Minibinder edits against a cyclophilin-like domain

The starting design was a 63-residue minibinder, modelled with its third and fourth helices against the strands and loops of a cyclophilin-like domain-containing protein from the Terrabacteria group.

Starting design: RSFRLSQIAREALRRLSEAEQEIVREDAAEGRFIVKDTVEAAGESLEENEYLEVLELVVEALQ

Target: MMEANSIKIQVGSHILTATLVENSSAAALKEALTENPITINMRDYDSMEKVGSLGINLPRNDEQITTEAGDIILFQGSAFVIYYAPNSWNFTRLGKIDNVTAAELKEILGDGNVTVTLSLAQE

Helix 3 lay across target Arg43, Tyr45 and Val51 through Ser53, while helix 4 met target Tyr45, Phe75, Asn87, Trp89 and Phe91. All structures and outcomes were computed, and none was confirmed by experiment. Each step made one edit to the baseline, the best binder so far.

Step 1. The edit was glutamate 48 to histidine, in helix 4. The glutamate had touched target Tyr45 and hydrogen-bonded to Asn87, close to the target's acidic Asp46 and Glu49. With the edit applied, predicted binding went up, and it was carried forward. His48 rested against target Tyr45, Asp46 and Met48 and hydrogen-bonded to Glu49, although binder Glu30 lost its salt bridge to target Arg43. Replacing charge repulsion with a hydrogen bond probably helped.

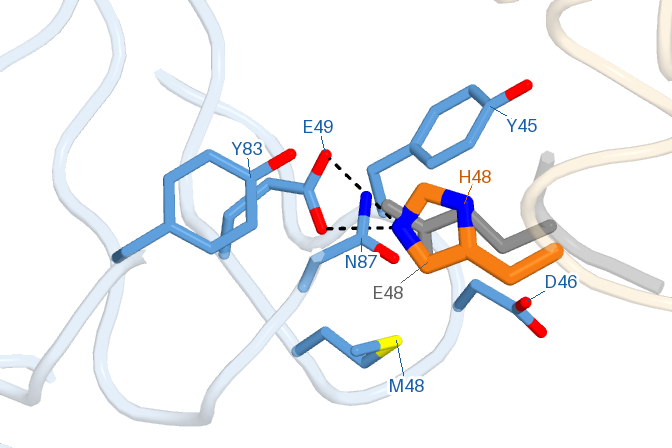
Glutamate 48 to histidine, with the old side chain gray, the new one orange, and target residues including Tyr45, Asp46 and Glu49 blue. Here and below, any dashes link polar atoms that lie close in one sampled model; the description keeps to bonds found in a majority of the models.

Step 2. Leucine 55 to phenylalanine changed a helix 4 residue lying against target Phe75. This binder was predicted to outbind the baseline and replaced it. Phe55 touched target Phe75 and Gln76, and binder Glu56 gained contacts with both, while helix 3 lost some packing. An aromatic ring may have suited target Phe75 better.

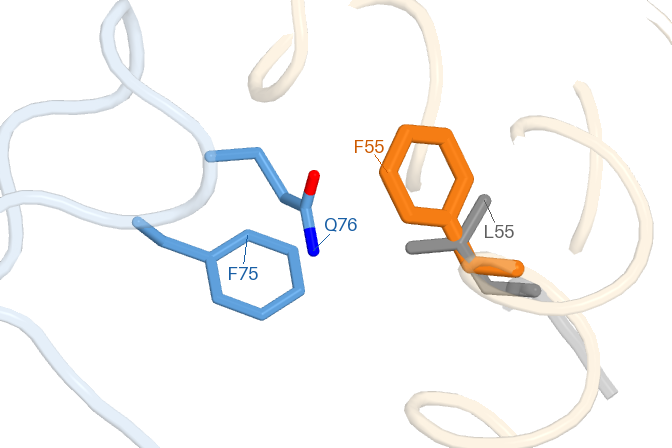
Leucine 55 to phenylalanine, beside target Phe75 and Gln76.

Step 3. Alanine 29 to glutamine altered helix 3 where it met target Gly52, Ser53 and Ala79. Computed binding strength seemed far lower than for the baseline. Gln29 exchanged target Ala79 for Val51, and new polar contacts to target Asp46 elsewhere did not compensate. The site probably had little room for a long side chain.

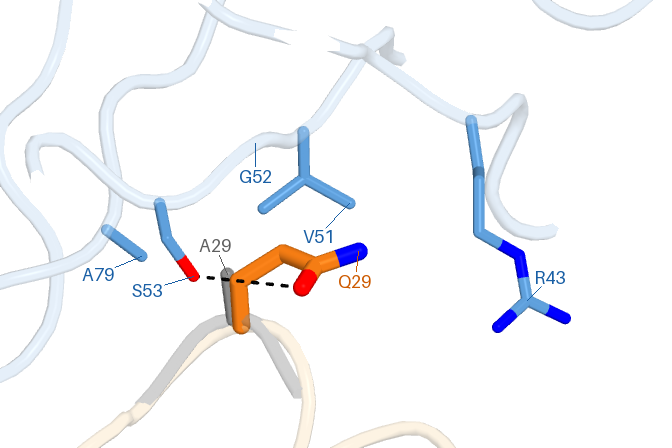
Alanine 29 to glutamine, near target Val51, Gly52, Ser53 and Ala79.

Step 4. Histidine 48 to tyrosine replaced the ring contacting target Tyr45, Asp46, Met48 and Glu49. With this edit, predicted binding fell sharply. The binder shifted, Tyr48 found no lasting contact, and binder Glu56 lost its hydrogen bond to target Gln76. Tyrosine was probably too large for the site.

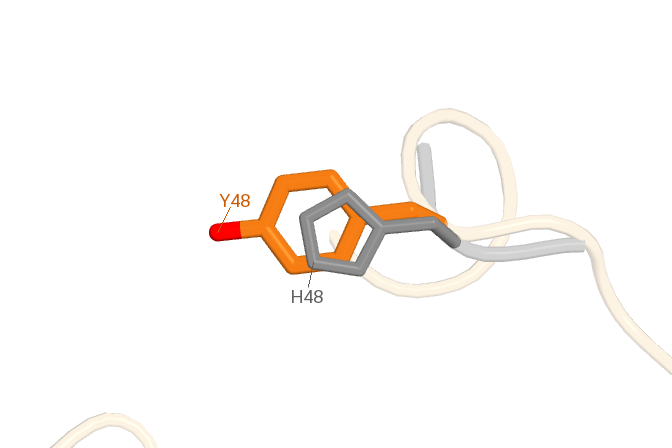
Histidine 48 to tyrosine, with the old binder overlaid on the new pose.

Step 5. Asparagine 49 to aspartate changed a helix 4 residue that hydrogen-bonded to target Asn87 and the Ser88 backbone and touched Trp89. The variant roughly matched the baseline in predicted binding and was not kept. Asp49 retained only target Trp89. Gains elsewhere, including a salt bridge from binder Glu30 to target Arg43, may have offset the lost bonds.

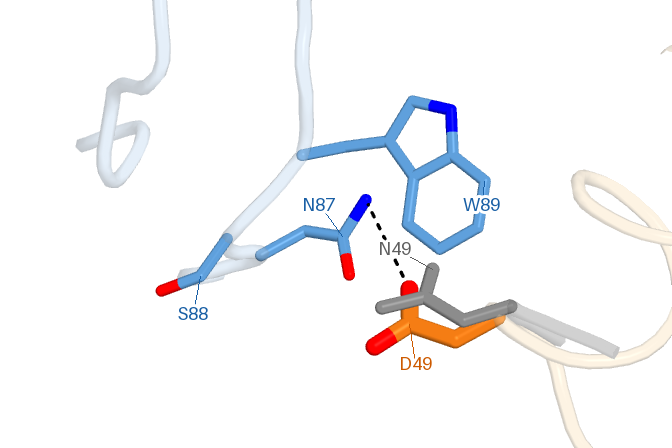
Asparagine 49 to aspartate, with target Asn87, Ser88 and Trp89.

Step 6. Asparagine 49 to tyrosine replaced the same partner of target Asn87, Ser88 and Trp89. Modelled binding seemed weaker than the baseline's. Tyr49 touched target Trp89 without the hydrogen bonds, and packing on target Phe75 and Gln76 thinned elsewhere. Bulk may have added a cost that aspartate avoided.

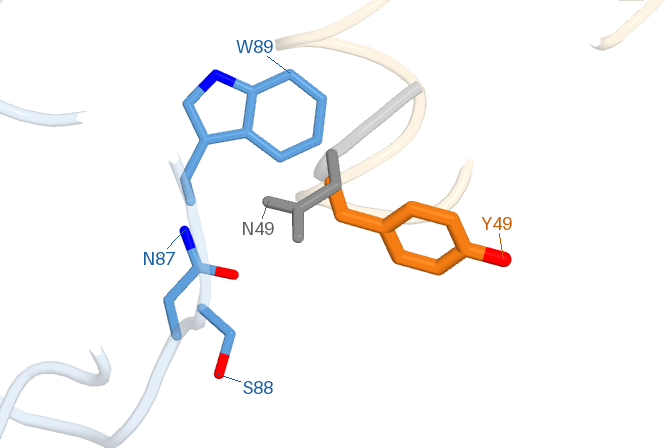
Asparagine 49 to tyrosine, with target Asn87, Ser88 and Trp89.

Step 7. Asparagine 49 to histidine put a smaller ring where the amide had bonded to target Asn87 and Ser88. Once it was applied, predicted binding went down. His49 also kept only target Trp89, suggesting that even a polar ring could not reproduce the compact amide's geometry.

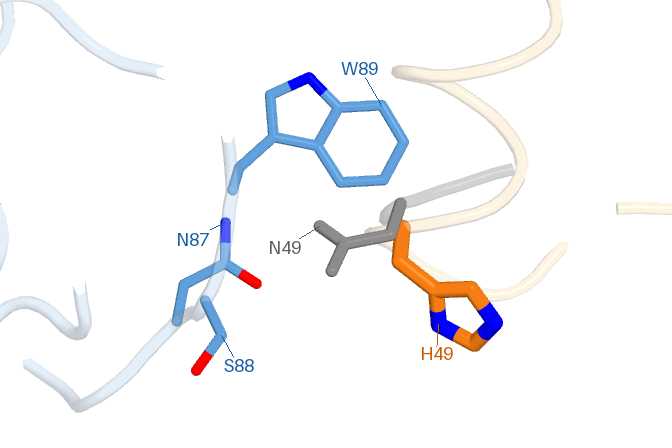
Asparagine 49 to histidine, with target Asn87, Ser88 and Trp89.

Step 8. Tyrosine 51 to leucine changed a helix 4 residue that only grazed target Tyr45. This binder was predicted to bind about as well as the baseline, which stayed. Leu51 settled against target Tyr45, while binder Phe55 lost touch with target Gln76, possibly an even trade.

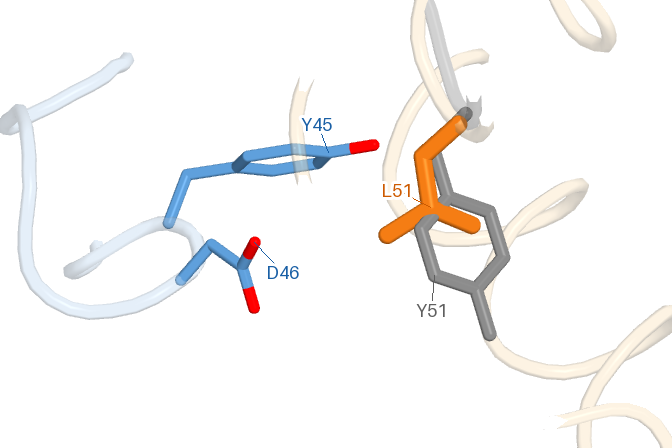
Tyrosine 51 to leucine, near target Tyr45 and Asp46.

Step 9. Phenylalanine 55 to proline replaced the ring lying against target Phe75 and Gln76. Predicted binding strength came out far below the baseline's, and the binder could not be placed reliably. Proline lacks a backbone amide hydrogen and probably disrupted helix 4, besides removing the aromatic contact.

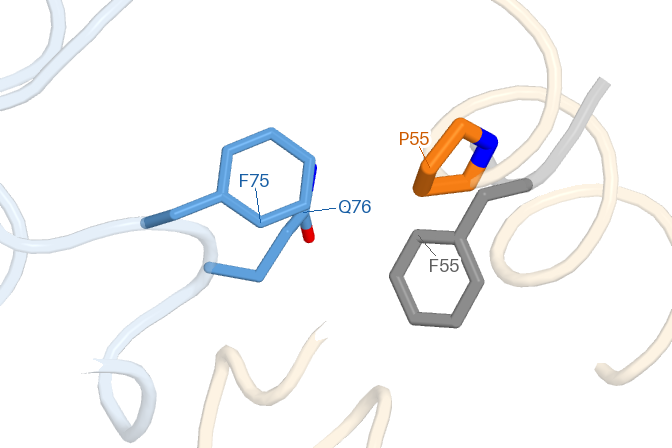
Phenylalanine 55 to proline, overlaid on the baseline pose by target Phe75 and Gln76.

Step 10. Phenylalanine 33 to aspartate changed a helix 3 residue resting on target Arg43, Tyr45 and Val51. With the edit, predicted binding rose, and the variant became the baseline. Asp33 formed a salt bridge with target Arg43 and hydrogen bonds, including a backbone bond, with target Tyr45. Binder His48 also gained a hydrogen bond to target Asp46. This patch apparently favored a complementary charge over hydrophobic cover.

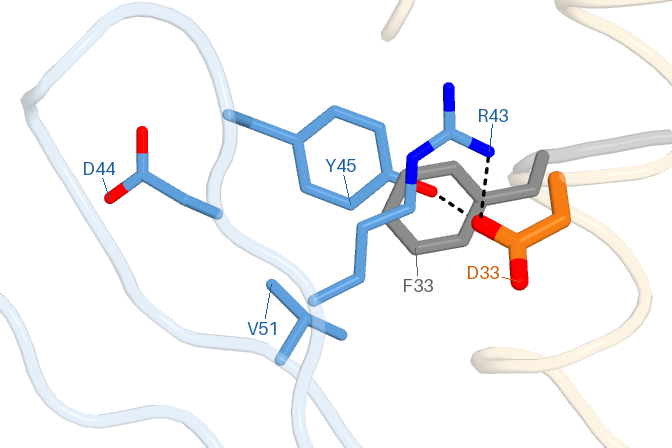
Phenylalanine 33 to aspartate, with target Arg43, Asp44, Tyr45 and Val51.

Step 11. Histidine 48 to glutamate restored the starting residue where histidine now hydrogen-bonded to target Asp46 and Glu49. This binder was predicted to underperform the baseline by a wide margin and had no dependable placement. Renewed repulsion was a likely contributor, though the contacts did not explain why the starting design had held a pose with glutamate.

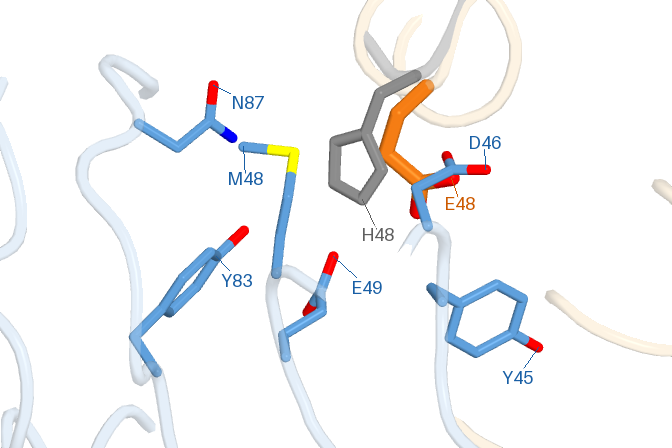
Histidine 48 to glutamate, overlaid on the baseline pose by target Asp46 and Glu49.

Step 12. Glutamate 56 to tyrosine replaced a helix 4 residue that touched target Phe75 and hydrogen-bonded to Gln76 and Trp89. Computed binding seemed weaker than for the baseline. Tyr56 merely brushed target Gln76, so the lost hydrogen bonds and packing probably accounted for the drop.

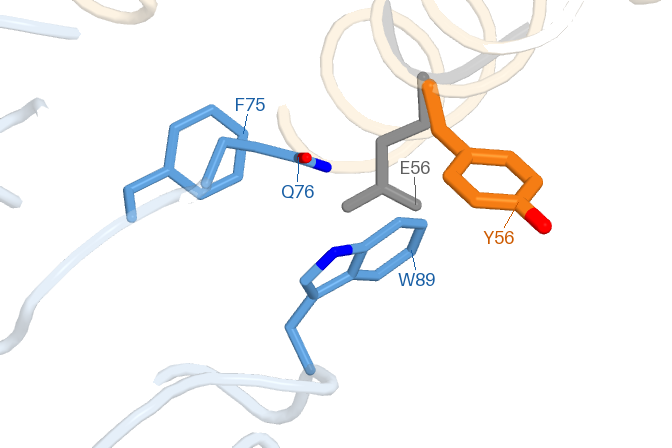
Glutamate 56 to tyrosine, with target Phe75, Gln76 and Trp89.

Step 13. Arginine 32 to phenylalanine changed a helix 3 residue that lay against target Tyr45 and Phe75 and formed a salt bridge with Glu49. With this edit, predicted binding declined. Phe32 kept only target Tyr45, and binder Asp33 lost its backbone hydrogen bond to that residue. The site likely needed arginine's charge and reach.

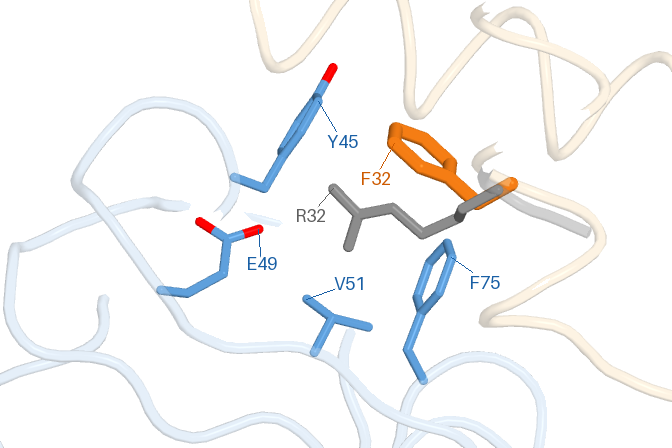
Arginine 32 to phenylalanine, with target Tyr45, Glu49 and Phe75.

Step 14. Glutamate 56 to tryptophan again replaced the hydrogen-bond partner of target Gln76 and Trp89. The variant underperformed the baseline in predicted binding. Like tyrosine, Trp56 only skimmed target Gln76, suggesting that a ring could not stand in for the carboxylate despite the aromatic neighbors.

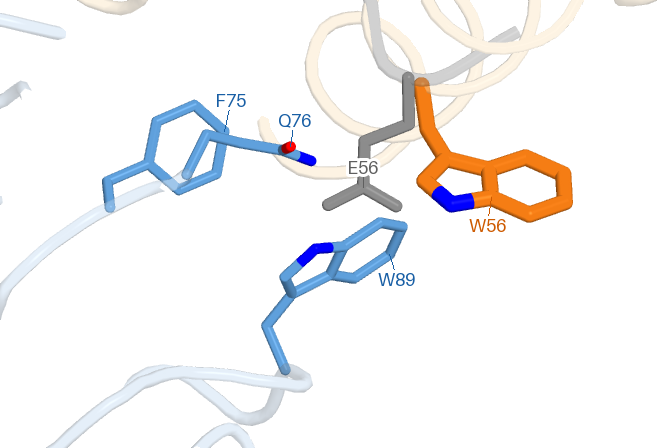
Glutamate 56 to tryptophan, with target Phe75, Gln76 and Trp89.

Step 15. Phenylalanine 55 to valine changed a residue that, in this baseline, touched only target Phe75. Modelled binding strength seemed lower than the baseline's. Val55 still reached that ring, but binder Glu56 lost its bond to target Gln76, and binder Asp33 its packing against target Arg43. Valine, small and less suited to helices, probably supported the interface less well.

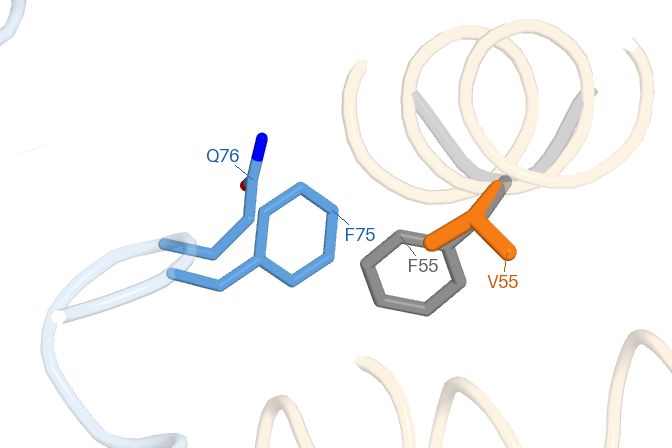
Phenylalanine 55 to valine, beside target Phe75 and Gln76.

Step 16. Alanine 28 to asparagine altered a helix 3 residue that touched target Phe75 and Gln76 and made a backbone hydrogen bond to Ser78. With it applied, predicted binding dropped steeply, and no trustworthy pose emerged. The larger polar side chain may have crowded this close approach.

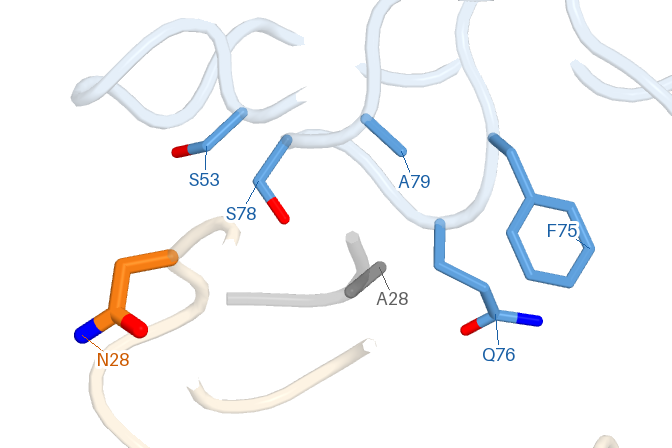
Alanine 28 to asparagine, overlaid on the baseline pose by target Phe75, Gln76 and Ser78.

Step 17. Histidine 48 to proline replaced the ring set among target Tyr45, Asp46, Met48 and Glu49. This binder was predicted to fall far short of the baseline, and its position was uncertain. Proline could not donate histidine's hydrogen bonds and may also have distorted the helix.

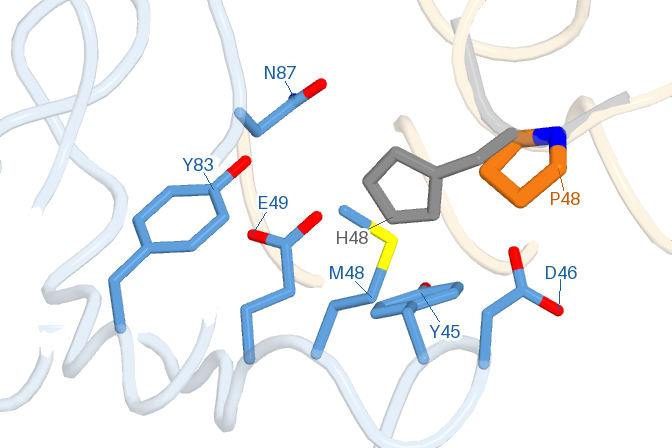
Histidine 48 to proline, overlaid on the baseline pose by target Tyr45, Asp46 and Glu49.

Step 18. Histidine 48 to asparagine substituted an amide for the ring bonded to target Asp46 and Glu49. Computed binding seemed far weaker than the baseline's, with no reliable pose. Since asparagine can also donate hydrogen bonds, histidine's shape and reach probably mattered too.

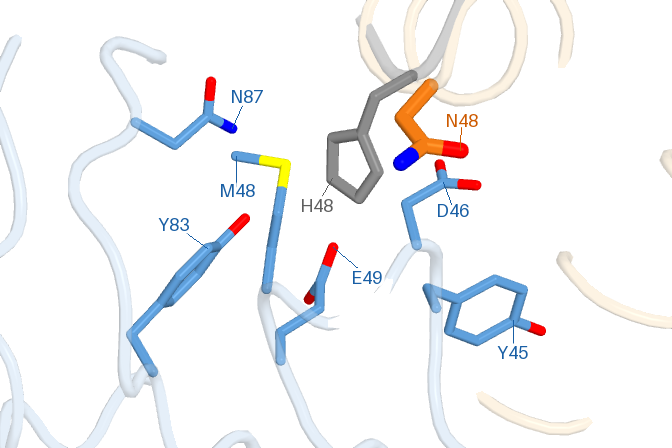
Histidine 48 to asparagine, overlaid on the baseline pose by target Tyr45, Asp46 and Glu49.

Step 19. Aspartate 27 to glutamine changed a loop residue hydrogen-bonded to target Ser53. With the edit, predicted binding went down. Gln27 only grazed target Ser78, binder Glu26 lost its backbone bond to target Asn57, and binder Ala28 left target Phe75. The short aspartate may have held the loop in position.

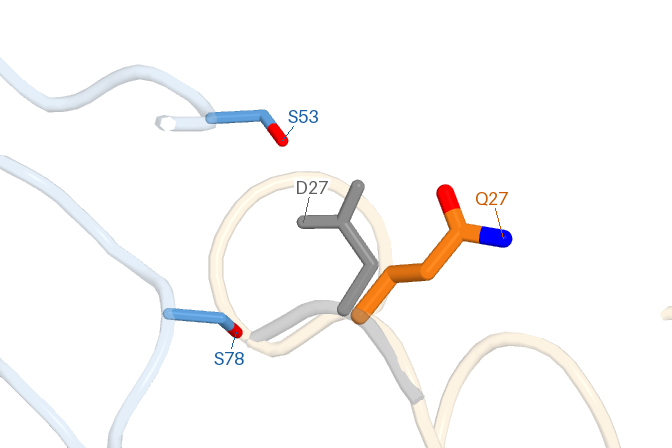
Aspartate 27 to glutamine, near target Ser53 and Ser78.

The best design came from step 10 and combined glutamate 48 to histidine, leucine 55 to phenylalanine and phenylalanine 33 to aspartate. It ranked far above the start, with a confidently predicted interface.

Final design: RSFRLSQIAREALRRLSEAEQEIVREDAAEGRDIVKDTVEAAGESLEHNEYLEVFELVVEALQ

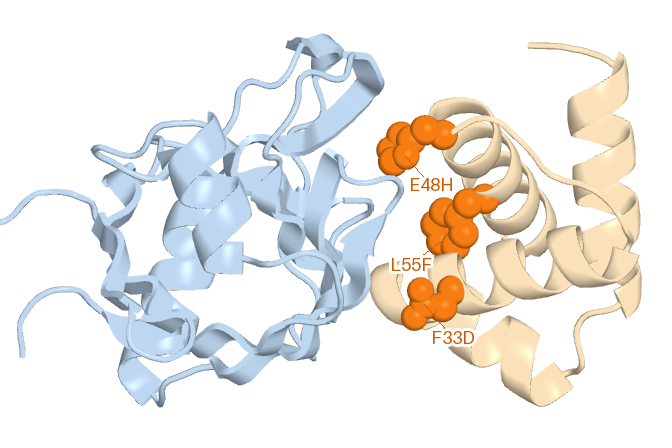
The final complex, with the target pale blue, the binder pale orange, and side chains differing from the start as orange spheres.

The predictions favored a binder that complemented the target's charges: His48 by target Asp46 and Glu49, Arg32 by target Glu49, and Asp33 by target Arg43. On the aromatic patch, they favored binder Phe55 against target Phe75, alongside the unedited binder Leu52. They also preferred small side chains at binder positions 28 and 29, compact asparagine or aspartate at 49, and hydrogen-bonding carboxylates at 27 and 56. They disfavored rings at binder positions 32, 49 and 56, larger amides at 27 through 29, valine or proline at 55, and every tested alternative to histidine at 48.